Engineer: The target is a LysR family transcriptional regulator from Gammaproteobacteria.

Target sequence: MDIDALRSFLAFVETGSFTRAAKQINRTQSAFSAQMLKLEDELHVSLFEKEGRNLVLSEAGMSLRAHEEQLVSLHNQAVKQVKLYENKRHLRLGSPEDYND

Starting minibinder: PSPAAERGEPIMRLRAVAPNGRPVGPFRMSEGMAEVVAEIFRDAGYTVEVEPVDDDPEDRAARNARAIALLEELAQ

Modelled complex:
Amino acid sequence: MDIDALRSFLAFVETGSFTRAAKQINRTQSAFSAQMLKLEDELHVSLFEKEGRNLVLSEAGMSLRAHEEQLVSLHNQAVKQVKLYENKRHLRLGSPEDYND
Amino acid sequence: PSPAAERGEPIMRLRAVAPNGRPVGPFRMSEGMAEVVAEIFRDAGYTVEVEPVDDDPEDRAARNARAIALLEELAQ
């Protein structure tokens, strides 16, 4: 499963349209559609369905959205933990090396 | 449960013929994807038929590799 395809999927979640999602990530609609069909094939599920004239997420698409949001949250938590570690290293500059005024 | 899932995710058979007369497919995909892909293919000069099929989700795996490749070619 390609991270670029998951990123493209999130663009549809944000915009509600293959045309707008493709534009958001600088892809043609054809390239975007190829990525989405490939993602459906790899997962063996339908991610999109029609609701009237609109294209919406299926139940499986909603599940994928939830998992992607969790992955983003975990990534942000990891970045925050690294930044907290860097801040602790700066606070350590008050250690014995600083006391020789 | 199952009845709502069957109603909410119809599988479509997409049949296409290239401008040179060569048939491609059949492909199977969700109704939403089929509508998008059919529009792209028709704009590229393909003759496209889309019709609902009895659900067999295992039949769609790997069947779309050629549709994916064609969409990628059309994106160039």
């Amino acid at each position: 499963m390609d991270i670029d395809a998951l990123r493209s999927f999130l663009a549809f979640v944000e915009t509600g349209s293959f045309t707008r999602a493709a534009k958001q990530i600088n892809r043609t609609q054809s390239a975007f559609s190829a990525q989405m069909l490939k993602l459906e094939d790899e997962l063996h599920v339908s991610l999109f369905e029609k609701e009237g004239r609109n294209l919406v997420l299926s139940e499986a698409g909603m599940s994928l959205r939830a998992h992607e949001e969790q992955l983003v949250s975990l990534h942000n938590q990891a970045v925050k933990q690294v930044k907290l570690y860097e801040n602790k290293r700066h606070l350590r500059l008050g250690s014995p090396e600083d006391y020789n005024d | 449960p199952s009845p709502a899932a069957e109603r909410g995710e119809p599988i479509m058979r997409l049949r296409a013929v290239a401008p040179n007369g060569r048939p491609v497919g059949p492909f199977r995909m969700s109704e939403g994807m089929a509508e998008v892909v059919a529009e792209i293919f028709r704009d590229a000069g393909y003759t496209v038929e889309v019709e609902p099929v009895d659900d067999d989700p295992e039949d769609r795996a790997a069947r779309n590799a050629r549709a994916i490749a064609l969409l990628e070619e059309l994106a160039q």

Analyst: All structures and binding effects here are computed rather than measured, so they may be mistaken.

Engineer: What does V36I+I40V+I68E do to the binder?

Analyst: Predicted affinity falls sharply, and no reliable complex emerges. In the starting design, binder Val36 rests on target Phe18, Ile40 on target Gln29 and Ser30, and Ile68 on target Leu37 and Lys38. Reshaping two nonpolar contacts while charging a third may disrupt the packing, but their effects can't be separated. The start remains the baseline.

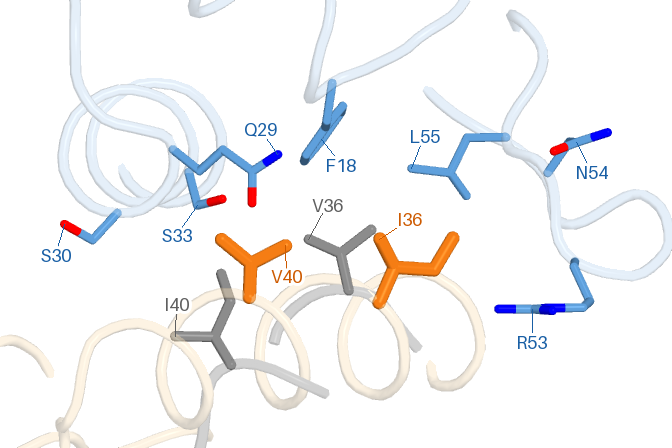
I40V and V36I near target Phe18, Gln29 and Ser30, with old side chains gray, new ones orange and target residues blue. In every panel, a dashed line is a polar contact in that particular model; the text counts only contacts that most of the models share.

Engineer: And A61L, in the binder's third helix?

Analyst: The modelled interface improves. Alanine only grazes target His44, whereas leucine packs against it, probably because the longer side chain spans the gap. Binder Asn64 also gains a backbone hydrogen bond with target Asp41. A61L joins the baseline.

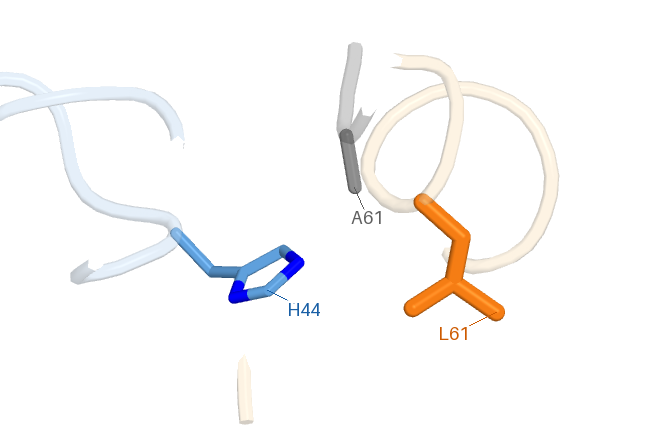
A61L beside target His44.

Engineer: What about I68L+E72G+A75N, along the same helix?

Analyst: Predicted affinity is much lower, with no dependable binding pose. Binder Ile68 normally covers target Leu37 and Lys38, Glu72 brushes target Ala34, and Ala75 sits against target Ser30 and Ala31. Glycine could loosen the helix and asparagine could crowd that close fit, though neither is tested alone. We keep the baseline.

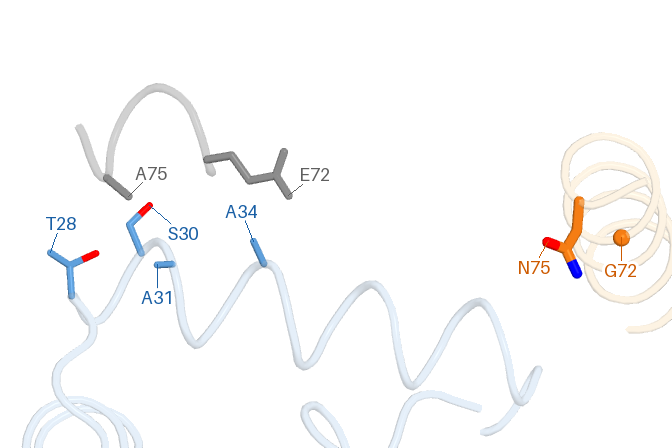
A75N and E72G overlaid on the earlier pose, near target Ser30, Ala31 and Ala34.

Engineer: How does S30K fare?

Analyst: The modelled interface deteriorates severely, leaving the binder's placement uncertain. Binder Ser30, on the second strand, hydrogen-bonds to target Glu40 and lies against target Ser46. Lysine might seem a natural partner for glutamate, but it is probably too long for this spot. Serine stays.

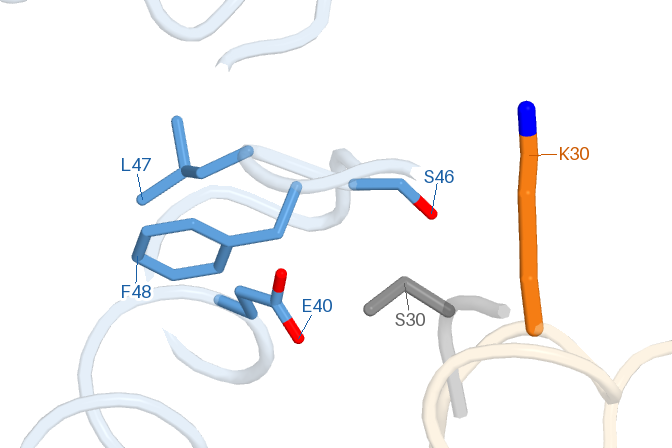
S30K near target Glu40, Ser46 and Phe48.

Engineer: Suppose the substitution is N64Y.

Analyst: Predicted affinity drops steeply, and there is no trustworthy pose. Binder Asn64 packs against target Leu37 and Asp41 and hydrogen-bonds to the latter. A bulky ring likely can't reproduce the geometry of that compact amide, so asparagine is retained.

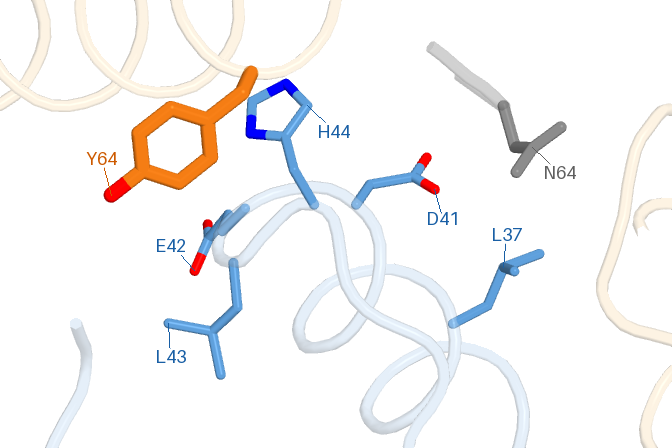
N64Y overlaid on the earlier pose, near target Leu37, Asp41 and His44.

Engineer: What happens with S2L+M33K+V36Q?

Analyst: Predicted affinity is far lower, and the complex is no longer well defined. Binder Ser2 has no lasting contact, but Met33, in the second helix, nestles among target Phe18, Ser33, Met36, Leu37, Glu40 and Phe48, with Val36 also on Phe18. Putting a charge and an amide into this largely oily patch is the likely cost, although the step isolates neither. All are discarded.

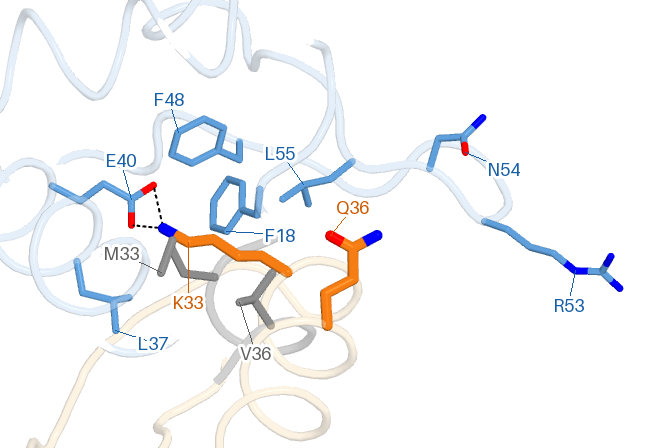
M33K and V36Q near target Phe18, Leu37, Glu40 and Phe48.

Engineer: And E31F?

Analyst: Predicted affinity is essentially unchanged. Binder Glu31 lies against target Lys50, and phenylalanine does the same. That suggests the negative charge is dispensable here, while a ring adds no net benefit. The baseline keeps glutamate.

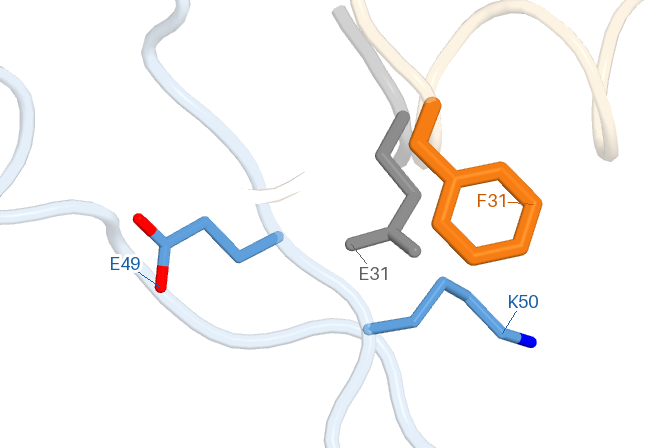
E31F beside target Glu49 and Lys50.

Engineer: What does L71S give?

Analyst: A large fall in predicted affinity, without a credible pose. Binder Leu71 packs on target Ser33 and Ala34 and has a backbone hydrogen bond with target Ser30. Serine probably lacks the nonpolar bulk to cover those small helix residues. Leucine stays.

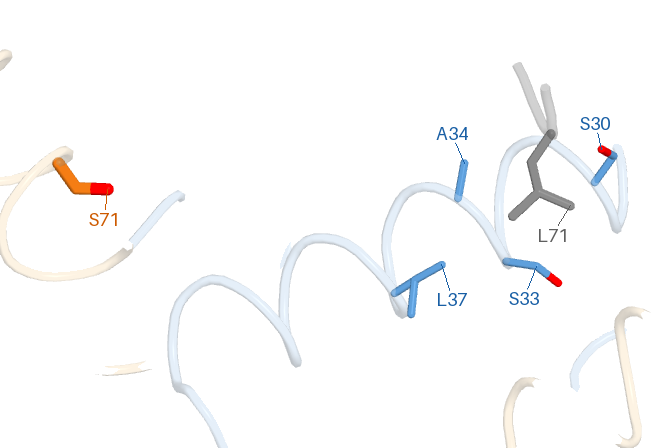
L71S overlaid on the earlier pose, near target Ser30, Ser33, Ala34 and Leu37.

Engineer: How about S30G+A67V+L71F?

Analyst: The modelled interface deteriorates badly, and no clear arrangement results. Glycine removes the hydroxyl that binder Ser30 offers target Glu40. Valine enlarges binder Ala67, which just reaches target Leu37, and phenylalanine puts a rigid ring where binder Leu71 meets target Ser33 and Ala34. Lost bonding or crowding could each be responsible. None is kept.

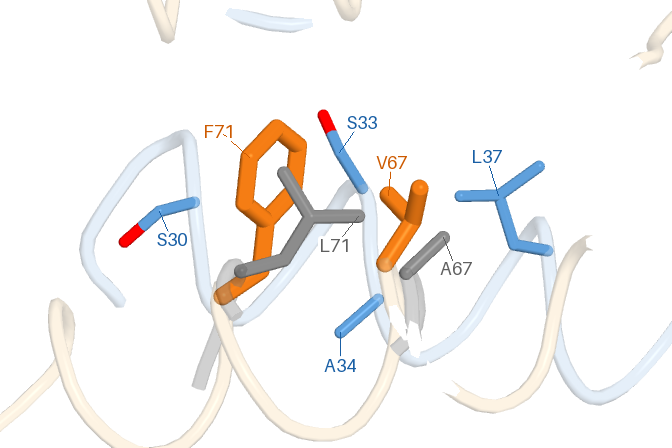
L71F and A67V near target Ser30, Ser33, Ala34 and Leu37.

Engineer: What comes of E35D+R60Y+N64V?

Analyst: Predicted affinity falls a long way, with no reliable pose to inspect. Binder Glu35 forms a salt bridge with target Lys50, which the shorter aspartate may struggle to reach. Valine can't supply the side-chain hydrogen bond from binder Asn64 to target Asp41, while binder Arg60 has no stable contact in this baseline. The cause remains unresolved, and the baseline stands.

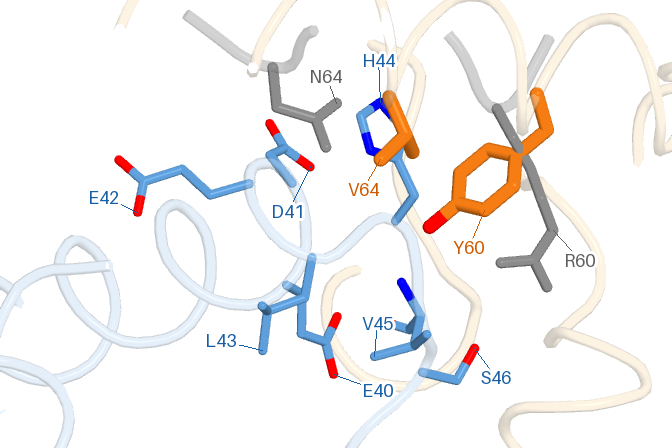
N64V and R60Y overlaid on the earlier pose, near target Glu40, Asp41, Val45 and Ser46.

Engineer: And R63Q?

Analyst: Predicted affinity rises. Binder Arg63, in the third helix, only skims target Asp41, and glutamine makes no persistent contact. Binder Asn64 even loses its backbone hydrogen bond with that aspartate, and binder Leu71 its packing on target Ser33, so the contacts don't explain the gain. The baseline now carries A61L+R63Q.

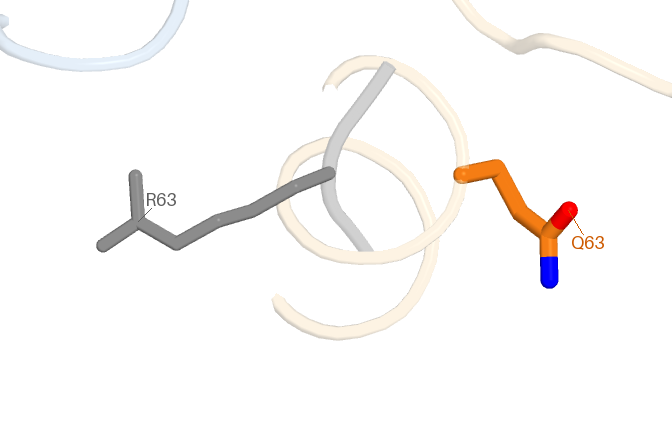
R63Q with the old binder overlaid on the new pose and no target residue close enough to draw.

Engineer: What does P3E change?

Analyst: Predicted affinity stays about level. This position in the binder's first helix has no steady contact with the target as either proline or glutamate, which fits the lack of effect. The substitution isn't adopted at this step.

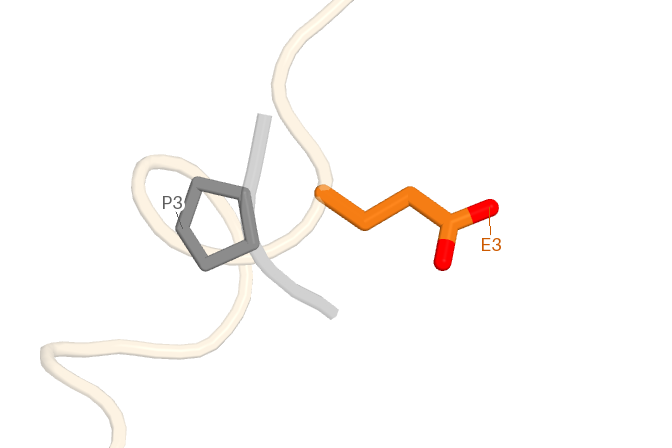
P3E, with no target residue close enough to draw.

Engineer: Take I40H+N64I+L74S.

Analyst: Predicted affinity is much lower, and the binder has no convincing placement. Histidine makes binder Ile40 more polar against target Gln29 and Ser30, and serine shortens binder Leu74, which lightly touches that same target serine. Isoleucine removes the amide linking binder Asn64 to target Asp41. That fits the other results at 64, without proving it is the cause here. The baseline holds.

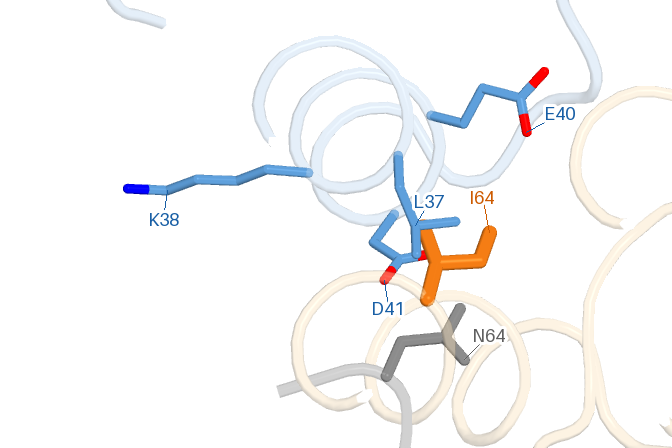
N64I overlaid on the earlier pose, near target Leu37, Lys38, Glu40 and Asp41.

Engineer: What about E9V+I68V+E72R?

Analyst: The modelled interface is about as good as before. Valine at binder loop position 9 keeps the packing on target Ser46 and removes a like-charge pairing with target Glu49. Binder Val68 still covers target Leu37 and Lys38, but Arg72 trades a faint contact with target Ala34 for a positive charge near that lysine. Binder Ser30 and Glu31 gain hydrogen bonds to the backbone of target Phe48 and Lys50, respectively. Gains and costs may cancel, and the baseline is unchanged.

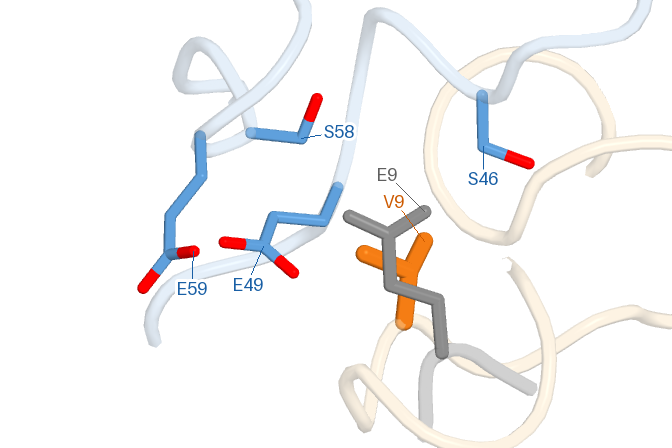
E9V near target Ser46, Glu49 and Ser58.

Engineer: And E72H alone?

Analyst: There is no real shift in predicted affinity. Histidine packs on target Ala34, which glutamate hardly reaches, but binder Ala75 loses contact with target Ser30. This looks like an even exchange, and Glu72 stays.

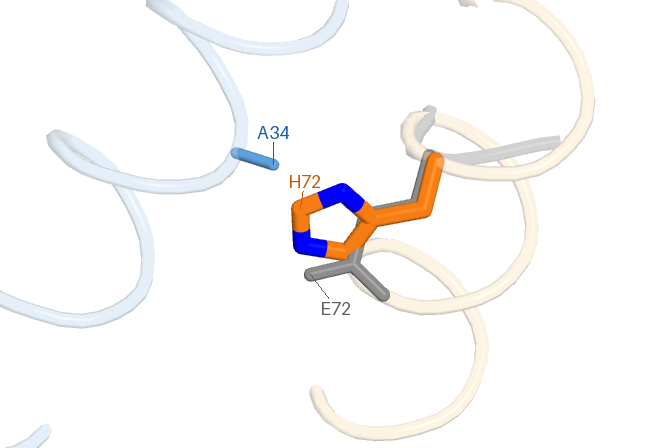
E72H beside target Ala34.

Engineer: How does P1M+E9L+I40F come out?

Analyst: The modelled interface deteriorates greatly. Binder position 1 remains out of contact, and Leu9 packs on target Ser46 and Glu49 without the charge repulsion. Binder Phe40 touches target Ser30 but loses Gln29. Although binder Leu71 regains target Ser33, binder Gly32 loses its backbone-to-backbone hydrogen bond with target Phe48, and binder Met33 leaves target Glu40. The ring may displace the second helix, but that isn't tested separately. These substitutions are dropped.

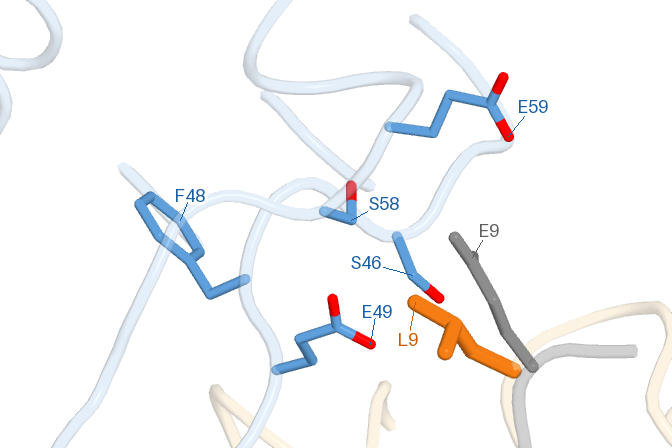
E9L near target Ser46, Glu49 and Ser58.

Engineer: What does M29K do?

Analyst: Predicted affinity falls heavily. Like methionine, lysine on the binder's second strand packs on target Leu37, and it adds a salt bridge with target Glu40. Binder Glu72 also pairs with target Lys38, and binder Leu71 regains target Ser33. However, binder Ser30 leaves target Ser46, binder Met33 leaves target Glu40, and the backbone bond between binder Gly32 and target Phe48 disappears. The new salt bridges seem to come at the expense of the central fit, so Met29 remains.

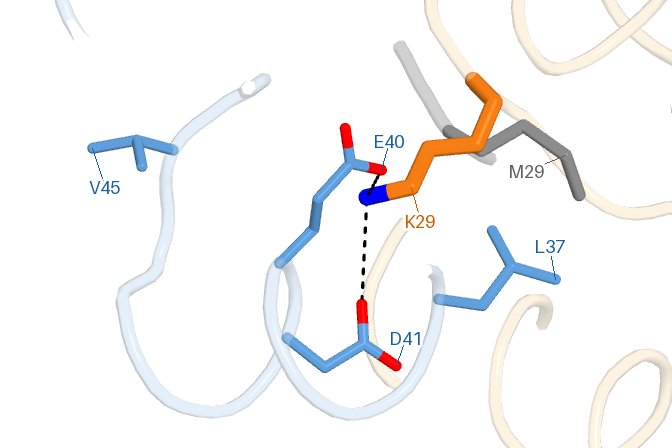
M29K near target Leu37, Glu40 and Asp41.

Engineer: And L71K?

Analyst: Predicted affinity is far lower, with no settled pose. In this baseline, binder Leu71 rests on target Ala34 and keeps its backbone bond with target Ser30. Lysine has length but brings a charge to an uncharged surface. Together with the serine result, this suggests a need for nonpolar bulk. Leucine is kept.

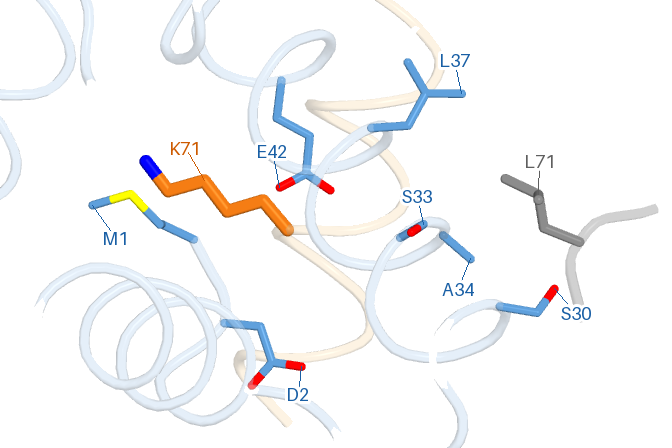
L71K overlaid on the earlier pose, near target Ser30, Ser33, Ala34 and Leu37.

Engineer: What about P3E+P10K+P26S?

Analyst: Predicted affinity is higher. None of these binder positions, in the first helix, a loop and the second strand, steadily contacts the target before or after. Yet binder Ser30 and Glu31 gain hydrogen bonds to the backbone of target Phe48 and Lys50, and binder Glu9 no longer sits close to target Glu49. Replacing prolines may let the backbone settle differently, though those same bonds appear in an earlier step without a net gain. P3E alone makes little difference, and the other two aren't separated. All three enter the baseline.

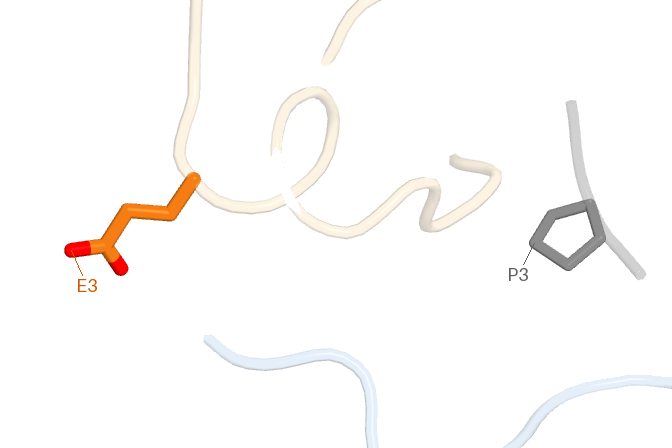
P3E with the old binder overlaid on the new pose and no target residue close enough to draw.

Engineer: Which design is best overall?

Analyst: The one carrying P3E+P10K+P26S+A61L+R63Q. Its predicted affinity is far higher than the start's, and its interface is modelled with confidence.

Final sequence: PSEAAERGEKIMRLRAVAPNGRPVGSFRMSEGMAEVVAEIFRDAGYTVEVEPVDDDPEDRLAQNARAIALLEELAQ

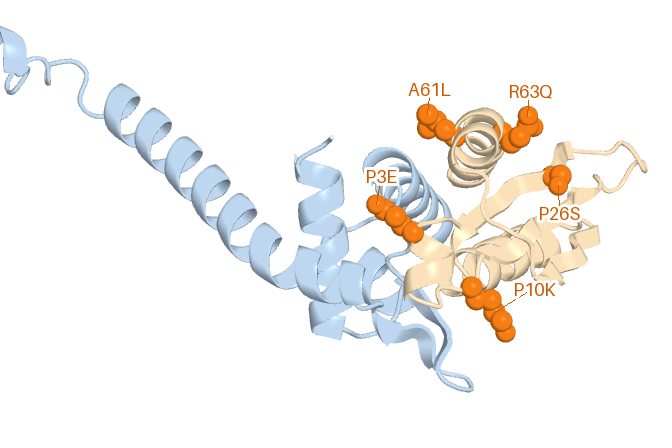
The whole final complex, with the target pale blue, the binder pale orange and side chains that differ from the start as orange spheres.

Engineer: What does this target want from a binder?

Analyst: The predictions favor a nonpolar center, with binder Met33 in the patch formed by target Phe18, Met36, Leu37 and Phe48, flanked by binder Met29 and Val36. Along the target helix from Gln29 to Lys38, they favor aliphatic side chains at binder 40, 68 and 71 and a small one at 75. Leucine at binder 61 helps, apparently by reaching target His44.

Around that center, they favor compact polar groups: binder Ser30 for target Glu40, and binder Asn64 for target Asp41. Binder residues 30 to 32 hydrogen-bond to the target strand's backbone at Phe48 and Lys50. In the final model, binder Glu35 pairs with target Lys50, and binder Arg60 with target Glu40 and Asp41. Binder positions 31 and 72 tolerate some variation, and changes outside the contact surface, such as Gln63 and the combined proline replacements, can help.

The clearest things to avoid, each tested alone, are lysine at binder 29, 30 or 71, serine at 71 and tyrosine at 64. The evidence at binder 33, 35, 36, 40, 60, 68 and 75 rests on contacts and combined substitutions, so it is less certain. Overall, the predictions favor preserving the central packing and backbone hydrogen bonds over adding a salt bridge that disturbs them.